Student: The target is subunit C of excinuclease ABC, a DNA repair enzyme, from Cyanophyceae.

Its sequence, possibly a single domain, is: MQLEEEAQTILNRLSLMPFDECYPLSREFRNMPAVGGLYAVRHRAEGILYIGLAVSLRRRFRDNGHKAFFWAFLDCYSPFDIRIAVELLTIQSFREGDRLETLMIRSAQPRYNVRKKREE

The starting minibinder is: SEIKRRLRKILKDLPGKVQRKILNKVKDGDSDGEVTQKVLNIIIDYLLKDKKKSEDEAWSILQKYFWDLFEMFIELQ

Computed backbone of the complex, before any changes:
């Protein structure tokens, strides 16, 4: 499978994961896997708001530094309508993680990735 | 109201003027998203305009209030 096809397959899985199966927000994110992966910050109705890659999914969200939550509150979204879909990566797949992330962001153009790039 | 009683506890370390502005803006019947947006927007305006913080510094300060509000709403469910 070419990398572009793999990226689109992962993006489809993140987009179509039932919302109730995505990880809810919490202060500590203890149920989030402590492994590497790609993730999508999802809104119940509006779909994917942000795509990212983390070495540890749990640490990425537990440290309270994720700017997507700040932007979600500015957009008046309920925290109960925000969840996180994840795609765990093997060590081998993680080596391509940056390229997969880039392709997925280009394809989906999530509003908060666009905002992050503009603010840099 | 119970939301405003809990808000007073969350907001206790902010200037009284900021606390009163928030409590006047929040209305009975506001959704959890509306309460969150109103509270945090007033706090961020204070931090950016009166305290001259950058957006990144303001977000670093706001994180406590964000999670306190979220946990308040979990308890009220």
């Amino acid at each position: 499978m070419q990398l572009e096809e793999e990226a689109q397959t992962i993006l489809n899985r993140l987009s179509l994961m039932p919302f109730d199966e995505c990880y809810p927000l919490s202060r500590e994110f203890r149920n989030m896997p402590a492994v590497g992966g790609l993730y999508a910050v999802r809104h119940r109705a509006e779909g994917i708001l942000y795509i990212g890659l983390a070495v540890s999914l749990r640490r990425r969200f537990r440290d309270n530094g994720h700017k997507a939550f700040f932007w979600a509150f500015l957009d008046c979204y309920s925290p109960f309508d925000i969840r996180i879909a994840v795609e765990l990566l093997t060590i081998q797949s993680f080596r391509e993680g940056d390229r997969l992330e880039t392709l997925m962001i280009r394809s989906a153009q999530p509003r908060y990735n666009v905002r992050k790039k503009r603010e840099e | 109201s119970e939301i405003k009683r809990r808000l007073r506890k969350i907001l206790k370390d902010l200037p009284g003027k900021v606390q009163r502005k928030i409590l006047n803006k929040v209305k009975d019947g506001d959704s959890d998203g509306e309460v969150t947006q109103k509270v945090l927007n007033i706090i961020i305006d204070y931090l950016l305009k009166d305290k001259k913080k950058s957006e990144d510094e303001a977000w670093s300060i706001l994180q406590k209030y964000f999670w306190d509000l979220f946990e308040m709403f979990i308890e009220l469910q």

Where is the site?

Tutor: It spans a helical face bearing target F70, F73 and L74, and loops bearing target L25, R27, P79 and F80. All structures and outcomes here are computational predictions, presumably reasonable but not measured. Each design is compared with the parent sequence, the best so far.

Student: Binder W67, in helix 4, lies against target L25, S26, R27 and F29. What does W67Q do?

Tutor: The calculation disfavors it and gives no reliable pose. Glutamine probably cannot cover the loop as the broad indole ring does.

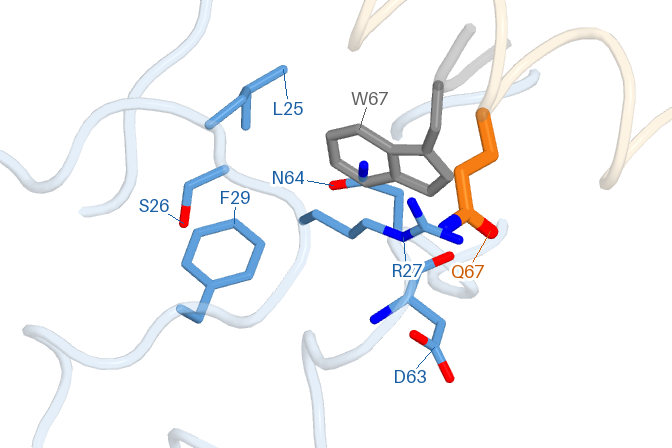
W67Q beside target L25, S26, R27 and F29, with the old side chain gray, the new one orange and target residues blue. Here and below, any dashes link polar atoms that lie close in one sampled model; the text goes by what most predictions agree on, which may be fewer bonds.

Student: Binder Q37, in helix 3, touches target C76. What about Q37W?

Tutor: It is disfavored, and the binder's placement becomes uncertain. Tryptophan may be too bulky here.

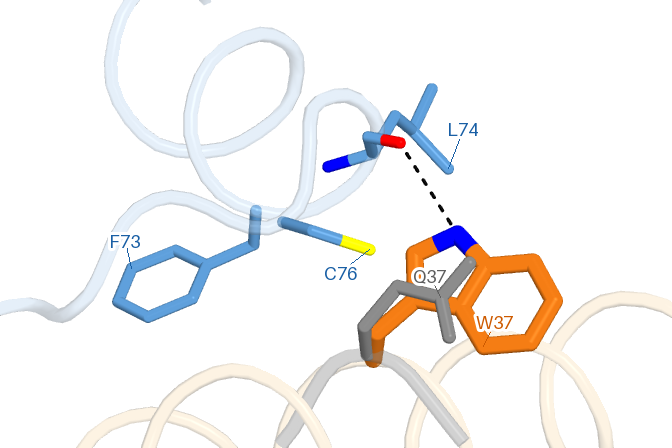
Q37W near target F73, L74 and C76.

Student: Binder D32 hydrogen-bonds to target S78 and touches F80, while binder E71 forms a salt bridge with target R27. How does D32N+E71K fare?

Tutor: The pair is disfavored, with no dependable complex. Lysine could repel target R27, but the two effects cannot be separated.

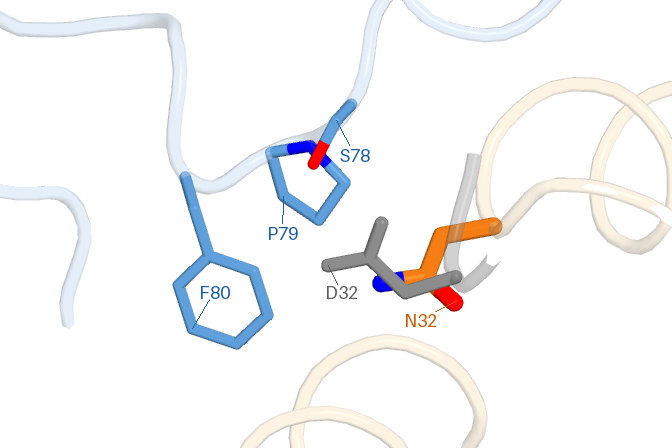
D32N with target S78, P79 and F80.

Student: And changing only that salt bridge, with E71R?

Tutor: The calculation disfavors this too. The pose is unresolved, but a positive charge facing target R27 is a plausible cause.

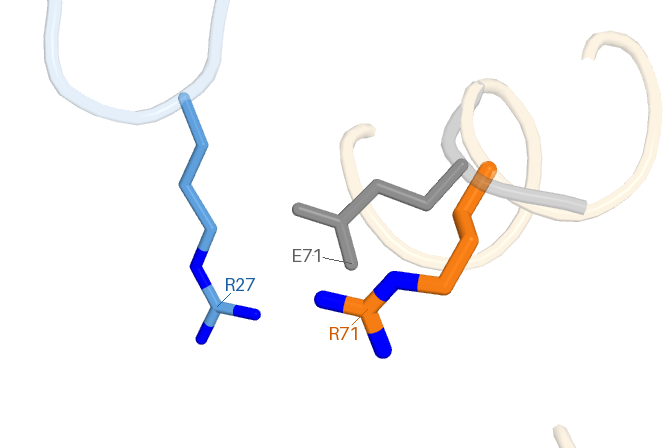
E71R beside target R27.

Student: What if W67H puts a different ring against the target's L25 to F29 loop?

Tutor: That is strongly disfavored, without a trustworthy pose. Histidine is smaller and more polar, so it likely buries less of the loop.

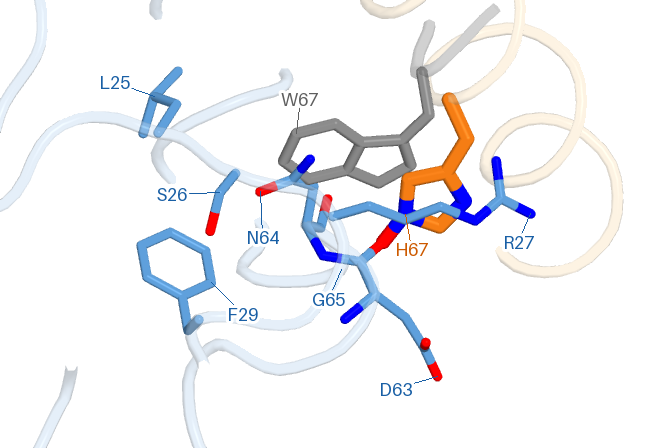
W67H among target L25, S26, R27 and F29.

Student: Binder L40, in helix 3, rests on target F73. What happens with L40K?

Tutor: It comes out disfavored, and its contacts are uncertain. Burying a charge against that phenylalanine is probably costly.

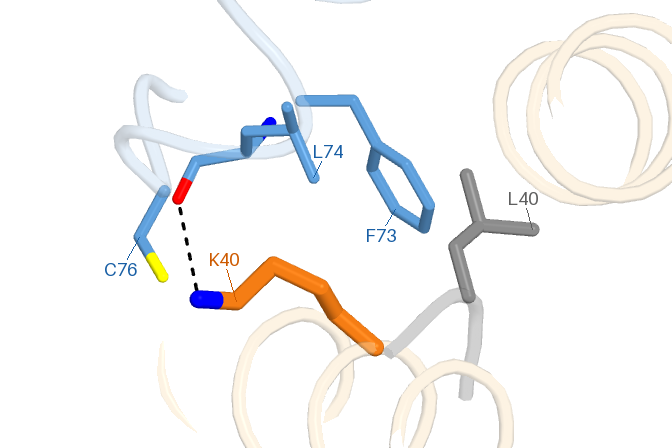
L40K near target F73, L74 and C76.

Student: Back at the tryptophan on the target loop, how is W67R?

Tutor: Heavily disfavored by the calculation, which cannot place the binder reliably. Arginine presumably sacrifices ring packing and may also repel target R27.

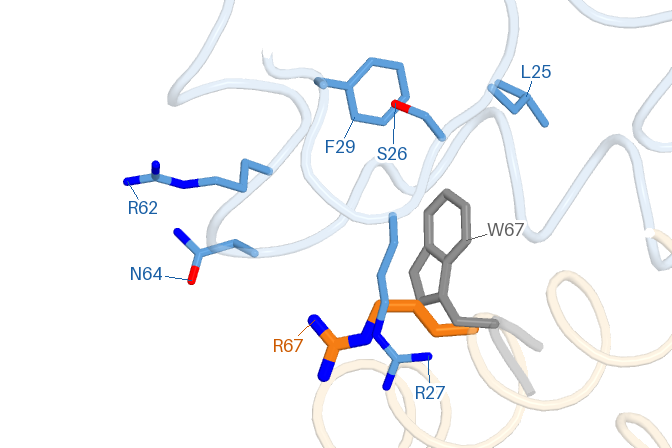
W67R with target L25, S26, R27 and F29.

Student: Binder Q77, at the chain's end, touches target F80. Does Q77V matter?

Tutor: The calculation is indifferent, so the parent sequence stays. Valine still touches target F80, apparently to no extra benefit.

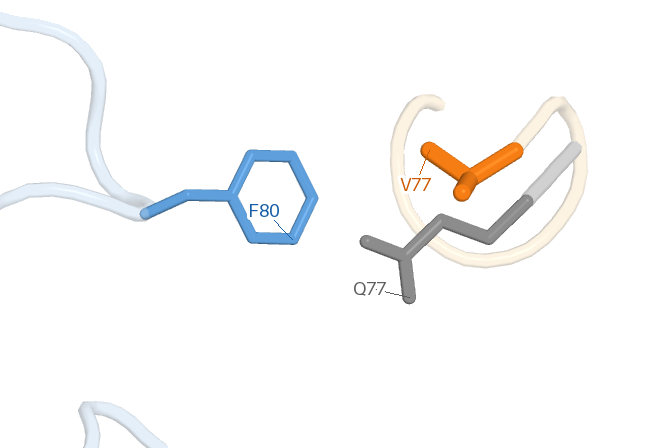
Q77V beside target F80.

Student: In helix 4, binder D68 pairs with target R27, and binder F70 contacts target L25, P79 and F80. What about D68P+F70I?

Tutor: This design is disfavored and has no clear pose. Proline removes a charge and may distort the helix, while isoleucine removes an aromatic ring. Either could be responsible.

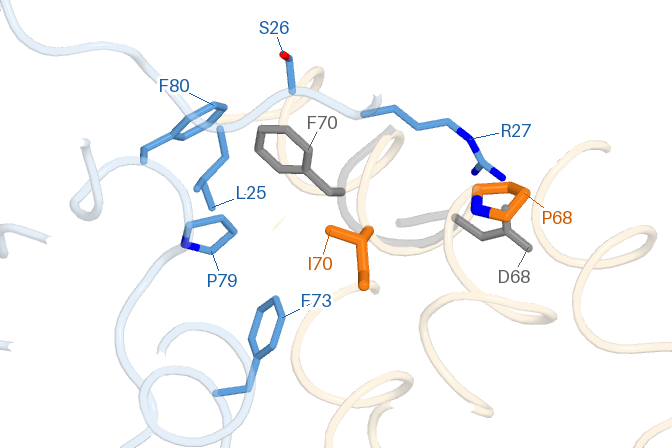
D68P+F70I near target L25, R27, P79 and F80.

Student: Binder W67 lies against target R27, among others. What does an acid do there, in W67D?

Tutor: It is strongly disfavored, leaving the arrangement in doubt. Any attraction to the arginine seems unable to replace the ring's packing.

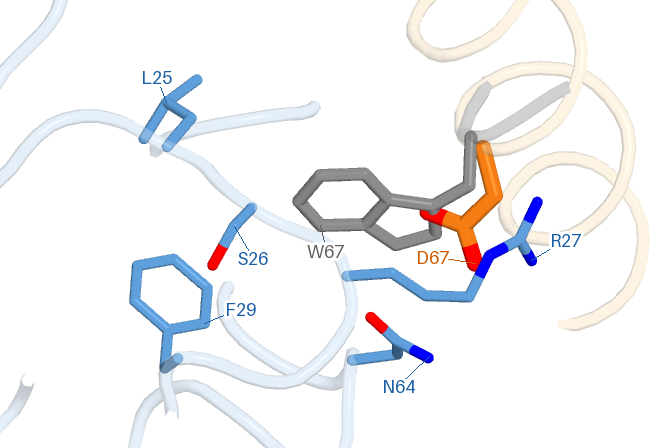
W67D laid onto the parent sequence's pose, with target L25, S26, R27 and F29.

Student: And Q77M, at the glutamine touching target F80?

Tutor: The calculation strongly favors it, and it becomes the parent sequence. Methionine touches the same residue, so the contacts alone don't explain the gain. Being less polar than glutamine and longer than valine, it may fit the ring better.

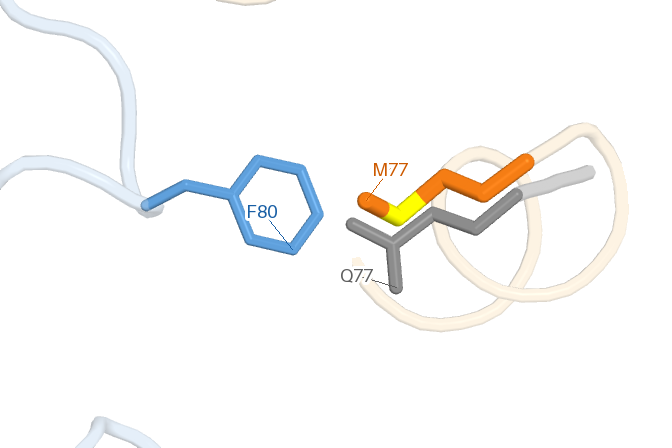
Q77M beside target F80.

Student: How about W67Y, another aromatic where tryptophan meets target L25, S26, R27 and F29?

Tutor: It is disfavored by a wide margin. Tyrosine hydrogen-bonds to the backbone of target S26 and touches S26 and R27, while binder F66 gains contact with target L25. But binder position 67 no longer reaches target L25 or F29, suggesting that nonpolar coverage outweighs the new bond.

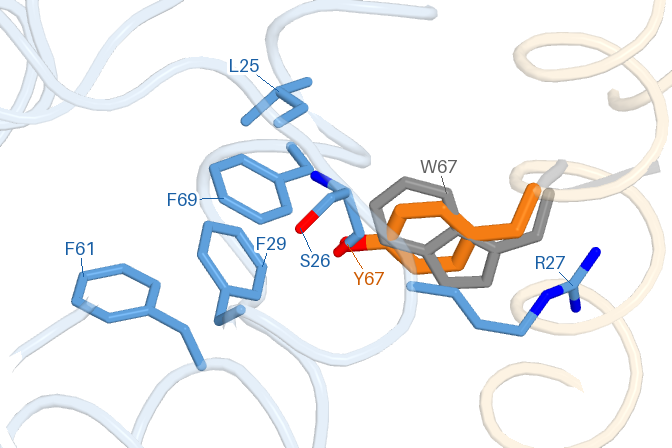
W67Y among target L25, S26, R27 and F29.

Student: And W67E, against that same loop?

Tutor: The calculation strongly disfavors it and finds no convincing pose. Glutamate reaches farther than aspartate but probably leaves the same packing gap.

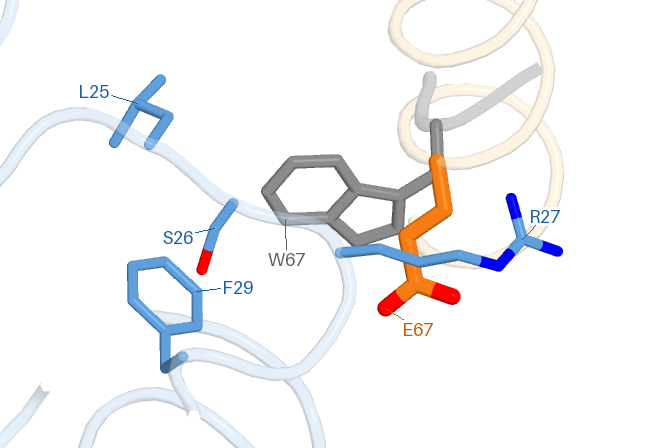
W67E with target L25, S26, R27 and F29.

Student: In the current parent sequence, binder Q37 touches target L74 and C76 and hydrogen-bonds to the L74 backbone. What does Q37D do?

Tutor: It is sharply disfavored. Aspartate keeps both neighbors but loses the bond. Binder D32 gains contact with target S78, while binder L40 leaves target F73 and binder F66 leaves target P79. A short, charged side chain may therefore unsettle the wider interface.

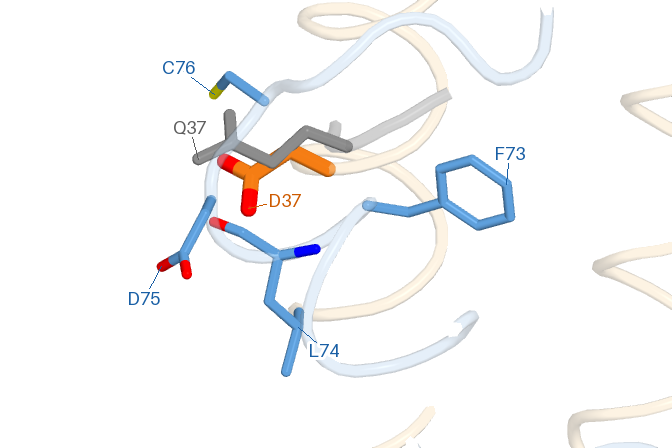
Q37D near target F73, L74, D75 and C76.

Student: Q37L+F70Q changes that glutamine and the binder ring lying on target L25, P79 and F80. What is the result?

Tutor: The pair is strongly disfavored, with no reliable placement. Losing aromatic packing is a plausible cause, though neither substitution is isolated.

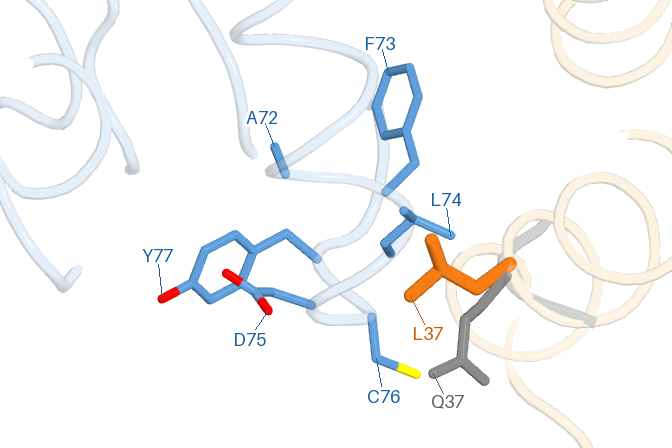
Q37L laid onto the parent sequence's pose, with target F73, L74 and C76.

Student: Binder I44, in helix 3, contacts target F70. How does I44F fare?

Tutor: It is favored by the calculation and carried forward. Phenylalanine also meets target F70, perhaps with broader, ring-to-ring packing.

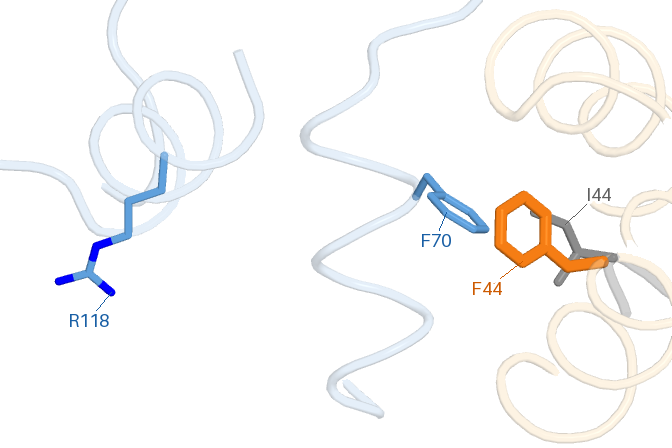
I44F with target F70 and R118.

Student: Binder N41, in the same helix, only grazes target L74. What about N41Q?

Tutor: The calculation favors it, so it joins the parent sequence. Glutamine settles against target L74, probably thanks to its extra methylene. Binder Q37 loses its hydrogen bond to that residue's backbone, so the bond appears dispensable.

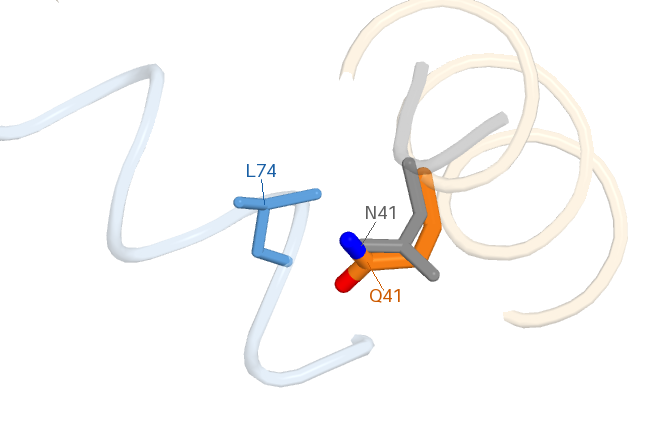
N41Q beside target L74.

Student: In helix 4, binder L62 touches target F70, while binder Q63 touches target G65 and hydrogen-bonds to the backbone there and at N64. What does L62V+Q63M do?

Tutor: It is favored, and both substitutions are kept. Valine still touches target F70, methionine contacts target N64, F69, F70 and F73, and binder F73 gains contact with target P79. Filling the aromatic cluster may repay the lost hydrogen bonds, but the credit belongs to the pair.

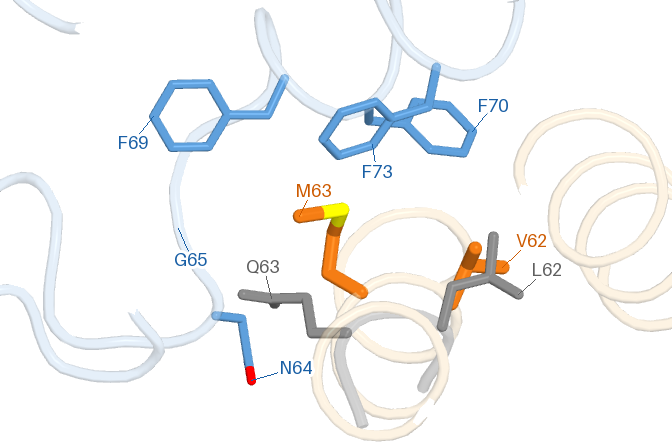
L62V+Q63M among target N64, G65, F69, F70 and F73.

Student: Binder E71 pairs with target R27, and binder I74 leans on target F80. What about E71D+I74K?

Tutor: It is neither favored nor disfavored, so the parent sequence stands. Aspartate keeps the salt bridge, and lysine touches target F80, presumably through its hydrocarbon stem. Opposing effects could also cancel.

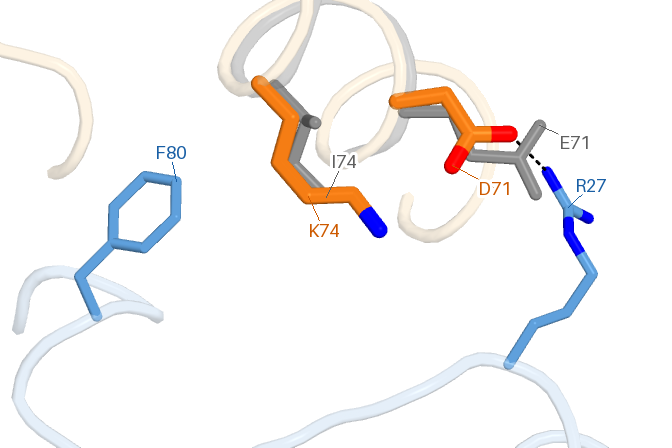
E71D+I74K with target R27 and F80.

Student: Which design ranks highest overall?

Tutor: The one carrying N41Q+I44F+L62V+Q63M+Q77M. The calculation strongly favors it over the start and predicts its interface with confidence.

Its sequence is: SEIKRRLRKILKDLPGKVQRKILNKVKDGDSDGEVTQKVLQIIFDYLLKDKKKSEDEAWSIVMKYFWDLFEMFIELM

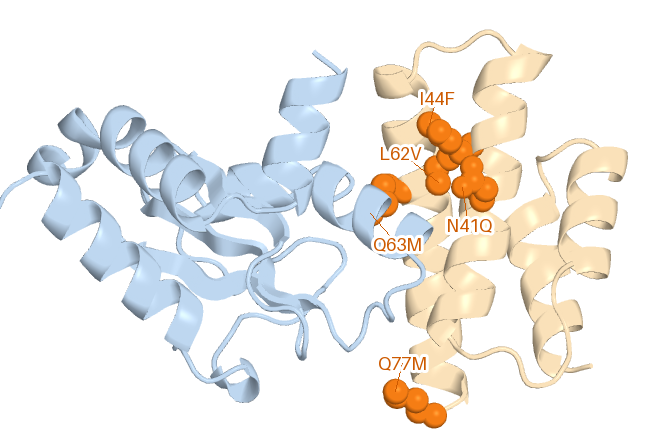
The whole final complex, with the target pale blue, the binder pale orange and side chains that differ from the start as orange spheres.

Student: So what does this target want from a binder?

Tutor: The predictions favor broad nonpolar coverage. Binder position 67 calls for tryptophan over the target's L25 to F29 loop, since every replacement tried, even tyrosine, is disfavored. Binder F70, F73, I74 and M77 gather around target F80, with methionine preferred to valine or glutamine at 77. Binder L40, F44, W59, V62 and M63 cover the patch formed by target F70 and F73, though V62 and M63 are supported only together.

Among polar residues, the predictions favor glutamines at binder 37 and 41 beside target L74, and retain acids at binder 68 and 71 facing target R27. They argue against positive charge at binder 40 or 71, and against tryptophan or aspartate at 37. Proline at binder 68 and loss of the ring at binder 70 also look risky, although that evidence comes only from paired substitutions.